The target is a lipocalin/cytosolic fatty-acid binding domain-containing protein from Prymnesiophyceae.

Target sequence: MIARKIEPLKCMGNWFVQVAIPTPFDRGAHNGLEQYSWDEEEQRVKVKYTFSSGSFEAKPTVVYQKGRVAPGSEDGTLWQVKPWLKLCYLPVWLSYVIIDVDEAYSHMVCSSPKTSGAGAWMYIMTREPVVDDALLEPLKQAAAAAGWDLSKAERVPQQQRSVPPP

Starting binder, a minibinder of 75 residues: DEEEEEEDAKEVVEQLKAQGLQLSKEDIMKFVARQSKAYKKLGQDSDYLVKEILRKVLGYDDEEIEEALKELYSQ

Here is the predicted structure of the unmutated complex.
Amino acid sequence: MIARKIEPLKCMGNWFVQVAIPTPFDRGAHNGLEQYSWDEEEQRVKVKYTFSSGSFEAKPTVVYQKGRVAPGSEDGTLWQVKPWLKLCYLPVWLSYVIIDVDEAYSHMVCSSPKTSGAGAWMYIMTREPVVDDALLEPLKQAAAAAGWDLSKAERVPQQQRSVPPP
Amino acid sequence: DEEEEEEDAKEVVEQLKAQGLQLSKEDIMKFVARQSKAYKKLGQDSDYLVKEILRKVLGYDDEEIEEALKELYSQ
């Protein structure tokens, strides 16, 4: 696993999803994009996740969440998130684990691990939308070493585009 | 309108099911209560949404739904 302390502020910005073991909610996502920004007042992460289901032309779905480094996470790898659904947040903090991130914070493997015997999802993400697939192989191995079944993973199609920082 | 209400409920139900491995029955009921309160603040009716969550996420039958609604609206 990661042998250093993770700096949450360096995780802020755009993250283009390249490989996913998705929930049924976002299976077949195109242009998956996680945007993290820091809320100074609340001392929390603001999450905006955007994707188009089934094709690049589908109307984008947007999911908002709030996040935090979980209490007791000494190395900063364990976070918690709450999705906003209609008029309120879910009343429980859901697990978010950083499995791997490089020293430049240029690519990351994250997941919501199993909580009753089954994991919820796993993402491999990069700062740029189009990357060499060779970059992704070590990241897939990191996910597999953490127990994720890569035969269930799908490649998330990405169009080259410029997205402003959140 | 009725079509928009059905689409909203479907979206919420699907997102709750996606998180179902991490959500207890108690968590779902807390969410339902919070949604109902938020709708009431806006002067809007949450019955359709609540019923769909109870039926499709928790598996309640009609009698269980009616009982749950009575509890939700008692203060």

Every structure described here, and every statement about binding, comes from computation; nothing was measured in a laboratory.

The first step took up K30E, in the second helix of the binder. K30E was predicted to improve binding, by a plain margin. Before the edit, K30 lay against the target's P91, and E30 kept that same contact, so the contacts alone do not account for the gain. What changed was the sign of the charge. A likely reason is that one fewer positive charge suits a surface that carries the target's own lysines, K82 and K86, although E30 was not seen forming a salt bridge with either. K30E was carried forward.

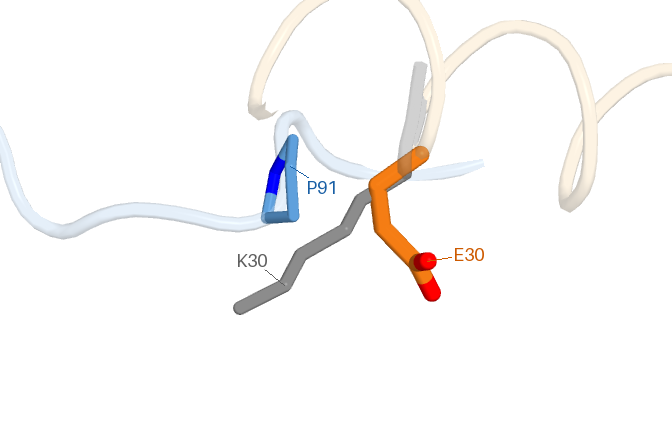
K30E beside the target's P91, with the old side chain in gray, the new one in orange and the target residue in blue. Dashes in these pictures mark polar contacts in a single prediction; some don't hold up in repeat predictions, and the text doesn't count them.

The next step tried A18F, on the first helix. The affinity of the A18F variant, set against the running best, was predicted to come out about even. A18 is small and touched only the target's T23. The much larger F18 reached T23, P24, F25 and G119, a clear increase in contact. Elsewhere, though, the binder's Q19 lost its contact with the target's L94, and Q22 lost its hydrogen bond to the backbone of S95. The new aromatic contacts were probably offset by those losses. The running best kept A18.

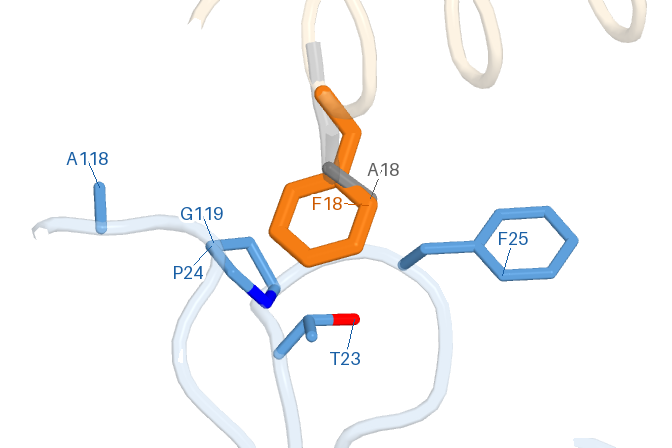
A18F with the target's T23, P24, F25, A118 and G119.

Then came V12H + E14K, a pair on the first helix. I'd call V12H + E14K a loser for binding the target, on a prediction that fell far below the running best. V12 had rested on the target's K86, while E14 had only a marginal contact with F25. With both edits in place, the model could no longer settle on a trustworthy arrangement of the two proteins, so there are no new contacts to interpret. Putting a polar ring where valine had been may have hurt, but the pair was tested together and the blame cannot be divided here. Neither edit was kept.

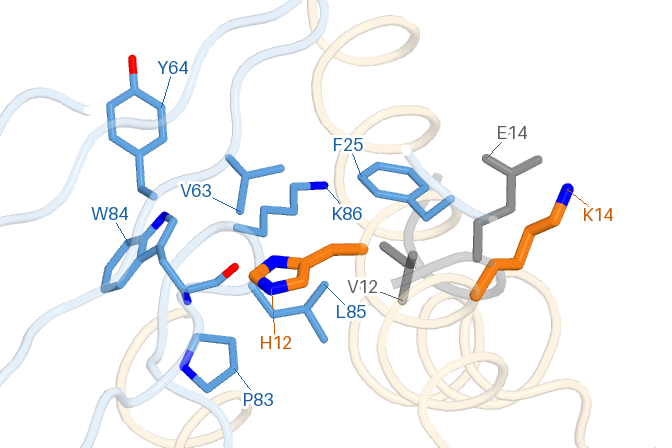
V12H + E14K, shown with the target's F25, V63, Y64, P83, W84, L85 and K86.

The following step was Y39H, toward the end of the second helix. Y39H was predicted to improve binding, again by a plain margin. Y39 packed against the target's L87, and the smaller, more polar H39 still did. The one recorded change nearby was a loss: the binder's Q35 gave up its hydrogen bond to the backbone of L87. The contacts therefore do not explain the improvement, and it is best taken as a sign that this position does not need tyrosine's bulk. H39 joined the running best.

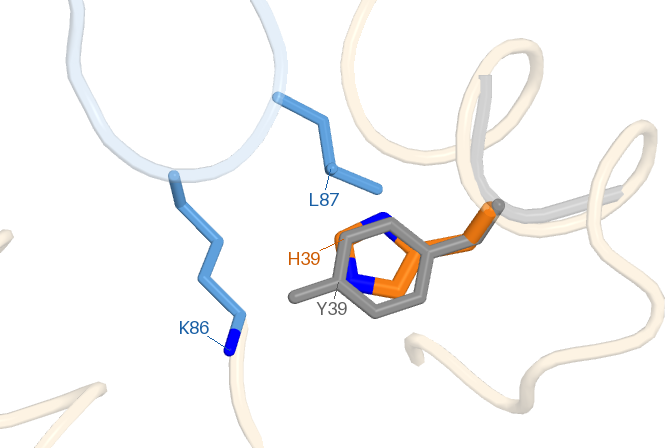
Y39H against the target's K86 and L87.

F31M + R34Q came next, two edits one helical turn apart on the second helix. The affinity of the F31M + R34Q variant, set against the running best, was predicted to come out far behind. F31 had been one of the busiest residues in the interface, lying among the target's L85, C88, Y89, L90 and P91, while R34 packed on C88 and P91. After the edits, the complex could not be placed with any confidence. Losing a broad aromatic ring from a greasy patch is a plausible cause, but R34 changed at the same time, so this remains a suspicion. Both original residues stayed.

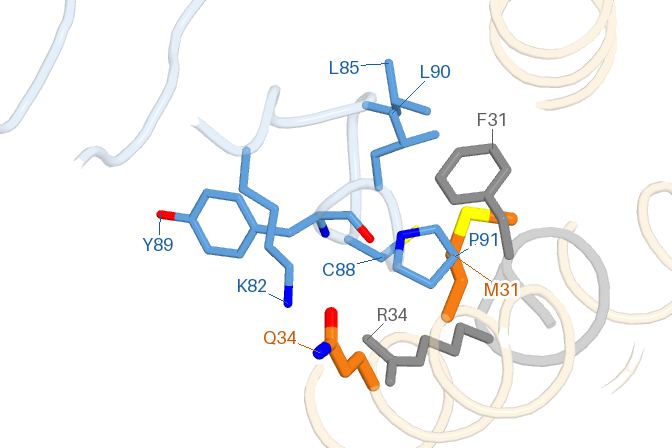
F31M + R34Q with the target's K82, L85, C88, Y89, L90 and P91.

In the next step the edit was Q19M, on the first helix. I'd call Q19M neutral for binding the target, as the prediction put it level with the running best. Q19 had touched the target's L94. M19, with a more hydrophobic side chain, touched L94 and added P83 and L90. Those extra greasy contacts brought no predicted advantage, and the contacts do not say why. It is a useful reminder that a longer contact list is not the same as tighter binding. Q19 was retained.

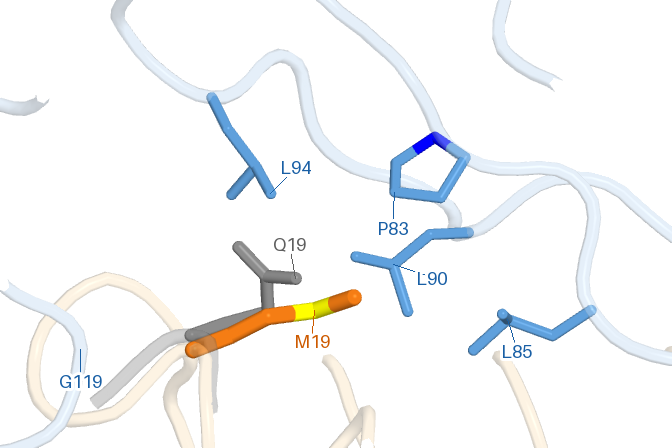
Q19M near the target's P83, L85, L90, L94 and G119.

The next edit, A38G, removed a single methyl group from the second helix. A38G was predicted to weaken binding, and severely. A38 had packed on the target's L87. With glycine there, no reliable placement of the binder emerged, so the fate of that contact is unknown. Glycine has no side chain to offer L87 and also makes a helix more flexible; either could be behind the drop. The running best kept its alanine.

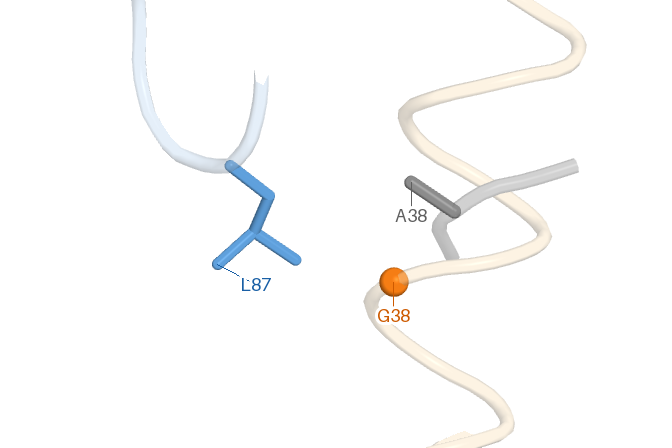
A38G facing the target's L87.

Q44Y was then tried, in the loop that joins the second and third helices. The affinity of the Q44Y variant, set against the running best, was predicted to come out far behind. Q44 had only a slight contact with the target's L87, so little was at stake in the original side chain. Yet with Y44 the modelled complex lost its definition. Tyrosine's larger ring may have been hard to accommodate in this loop, though without a dependable structure that is only a guess. Q44 remained.

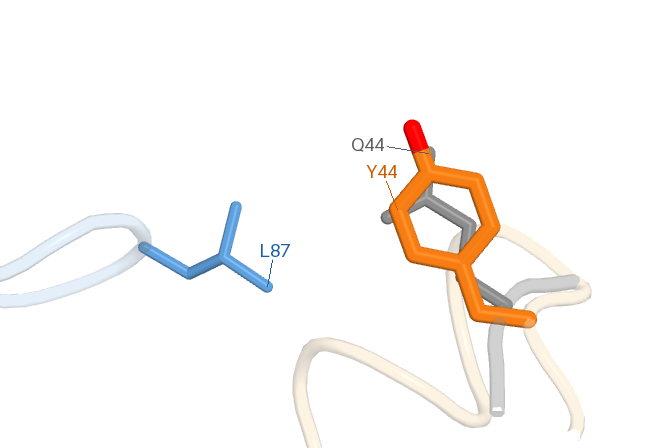
Q44Y near the target's L87.

The next step paired E14A on the first helix with R34M on the second. I'd call E14A + R34M a winner for binding the target, with a plain predicted gain over the running best. A14 packed on the target's F25, which E14 had scarcely reached. M34 held the same two neighbors as R34, C88 and P91. In the starting design R34 also sat close to the target's K82, a pairing of like charges, so an uncharged, greasy side chain may be more comfortable there. The two edits were never separated, and the credit belongs to the pair. Both were carried forward.

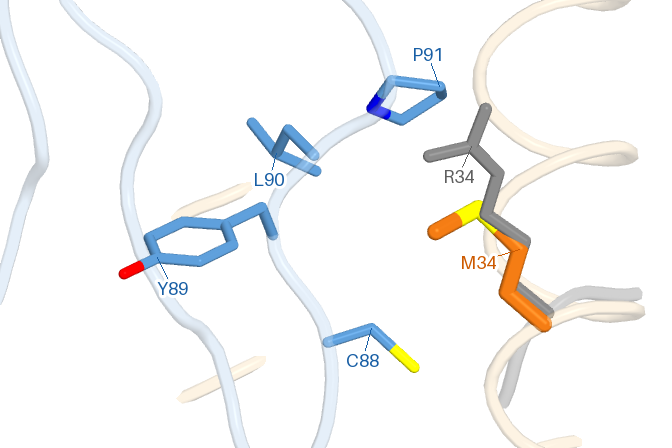
R34M beside the target's C88, Y89, L90 and P91.

E11N + L21D followed, one edit on the first helix and one in the loop after it. E11N + L21D was predicted to improve binding, by a plain margin. N11 had only a faint contact with the target's F25, much as E11 had with F25 and T61. The visible change was at position 21: L21 had grazed S116 and G117, whereas D21 packed on S116 and formed a hydrogen bond with it, backbone to backbone. A polar residue probably suits this exposed loop beside a serine better than leucine does, but the pair was tested only as a pair. Both edits entered the running best.

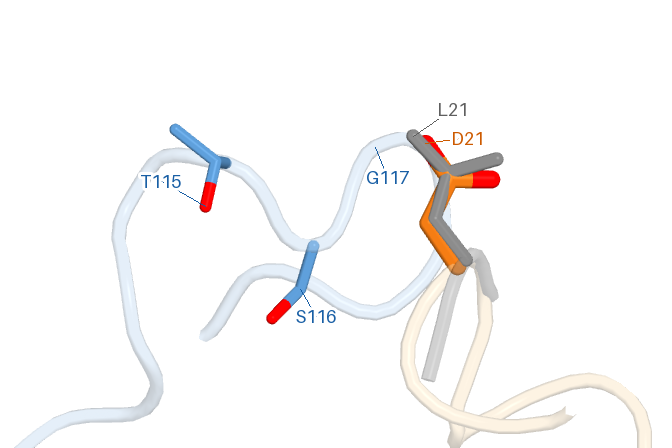
L21D with the target's T115, S116 and G117.

The next step turned to L49F, on the third helix. The affinity of the L49F variant, set against the running best, was predicted to come out behind. L49 packed on the target's K86, and F49 did too. The losses lay elsewhere: the binder's D21 no longer packed on S116, and Q22 no longer packed on P113. The bulkier ring may have shifted the binder slightly and weakened its loop contacts. L49 stayed.

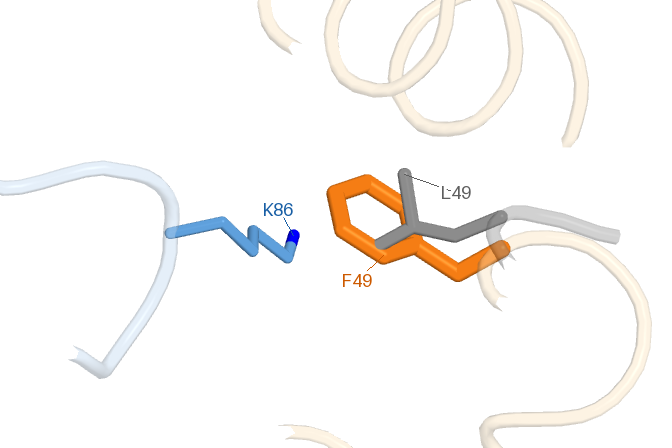
L49F against the target's K86.

The same position was then given a still larger side chain, L49W. I'd call L49W a loser for binding the target, since it too was predicted to fall below the running best. Here the local contact itself suffered: where L49 had packed on the target's K86, W49 merely grazed it. Taken with L49F, this suggests that leucine's size suits the spot better than a large aromatic ring. Leucine was kept again.

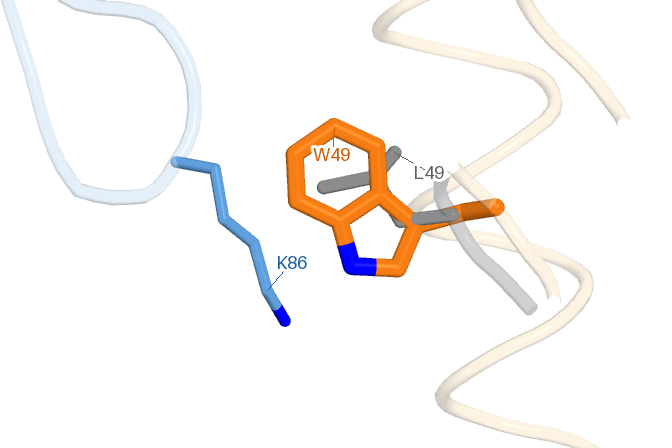
L49W near the target's K86.

E6R + Q44M came next, the first near the start of the first helix and the second in the loop before the third. E6R + Q44M was predicted to have no real effect on binding. Position 6 had no lasting contact with the target before or after the edit, and Q44's light touch on L87 disappeared with M44. In exchange, the binder's D8 and H39 both packed on K86. These small changes probably balanced out. Neither edit was adopted.

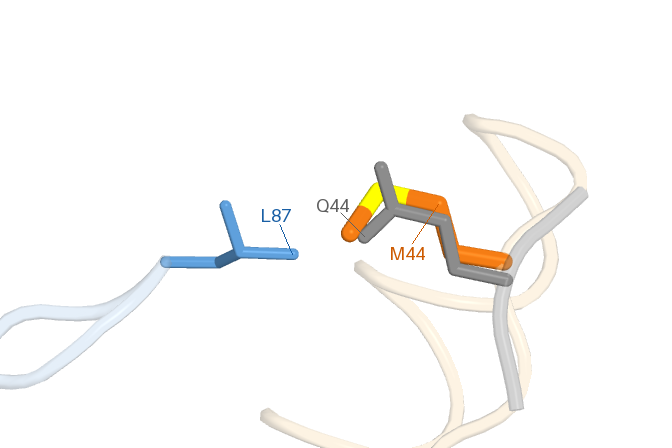
Q44M near the target's L87.

The next step brought back Q19M, now together with V50L on the third helix. The affinity of the Q19M + V50L variant, set against the running best, was predicted to come out behind. As before, M19 touched the target's P83, L90 and L94, where Q19 touched L94 alone. Position 50 made no lasting contact in either form. Elsewhere, V12 lost its packing on L85, and Q22 exchanged P113 for S116. Q19M alone had been neutral on an earlier running best, so V50L is a suspect, though not a proven one. The running best was unchanged.

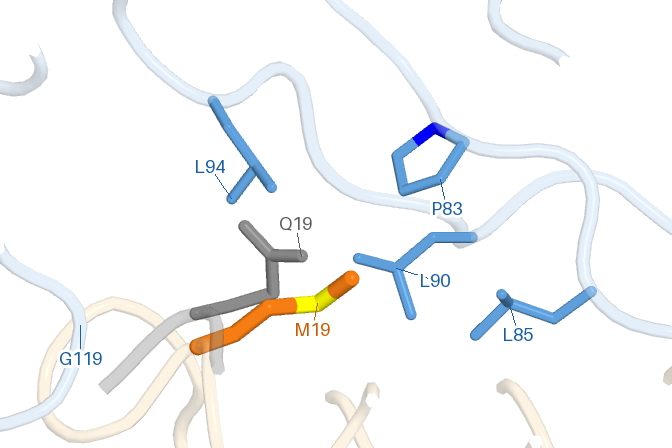
Q19M with the target's P83, L85, L90, L94 and G119.

V12K was the next edit, on the first helix. I'd call V12K a loser for binding the target, and by a large predicted margin. V12 packed on the target's L85. K12 kept that contact and added a hydrogen bond to the backbone of L85, so the local picture looked richer. Around the loop, Q22 gained a hydrogen bond to S112 but lost its packing on P113, D21 lost its backbone hydrogen bond with S116, and M34 lost P91. A charged side chain is probably a poor substitute for a greasy one here. V12 stayed.

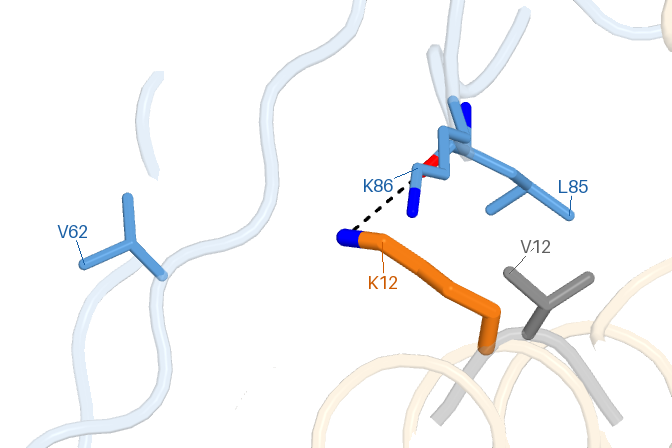
V12K with the target's V62, L85 and K86.

Position 12 was edited once more in V12S + L23Q, the second edit lying in the loop after the first helix. V12S + L23Q was predicted to weaken binding, and by a wide margin. V12 had packed on the target's L85 and L23 on L90. With both made polar, the modelled complex was no longer dependable. Losing two hydrophobic side chains from greasy surroundings is the likeliest reason, though their shares cannot be separated. Neither edit was kept.

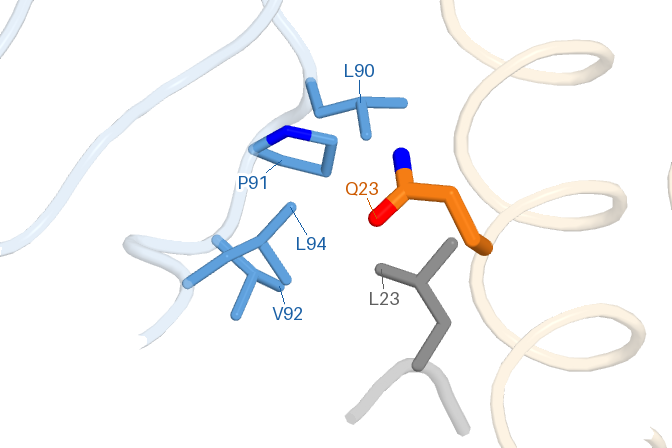
L23Q, laid onto the earlier design's pose, with the target's L90, P91, V92 and L94.

The overall best was therefore the design that emerged from E11N + L21D. It carries K30E, Y39H, E14A, R34M, E11N and L21D, and its binding was predicted to be far better than that of the starting design, with a confidently modelled interface.

Best design: DEEEEEEDAKNVVAQLKAQGDQLSKEDIMEFVAMQSKAHKKLGQDSDYLVKEILRKVLGYDDEEIEEALKELYSQ

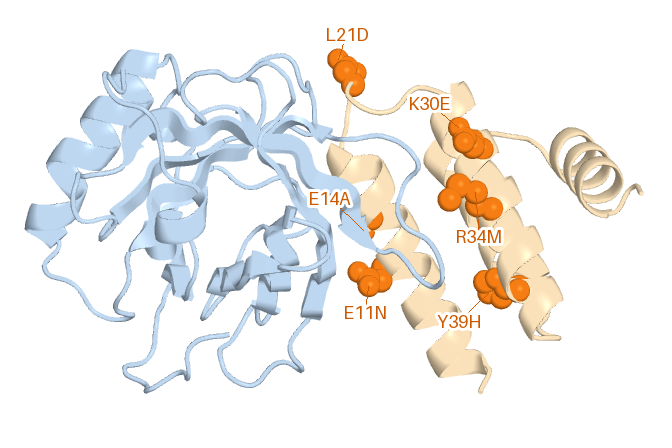
The whole complex, with the target in pale blue, the binder in pale orange and the side chains that differ from the start as orange spheres.

What the predictions favor for this target is a greasy core with selected polar contacts around it. The core meets the target's stretch from L85 to P91. There, V12 should stay hydrophobic, since every polar or charged replacement fell far behind, whether alone or in a pair. F31 and L23 look best left as phenylalanine and leucine, though each was tested only alongside another edit. A38 should remain alanine rather than glycine, and L49 should remain leucine rather than a large aromatic.

Charge matters around the target's lysines. D8 forms a salt bridge with K86, glutamate was favored over lysine at position 30, and methionine served well at 34 in company with E14A. Position 39 favored histidine over tyrosine. In the loop near S116, aspartate at 21 is a reasonable choice, with the caution that it arrived with E11N, while Q22 contributes a hydrogen bond to the backbone of S95.

Things to avoid are polar replacements in the greasy core, tyrosine at position 44, and adding bulk merely to lengthen the contact list: A18F and Q19M both did so with no predicted gain.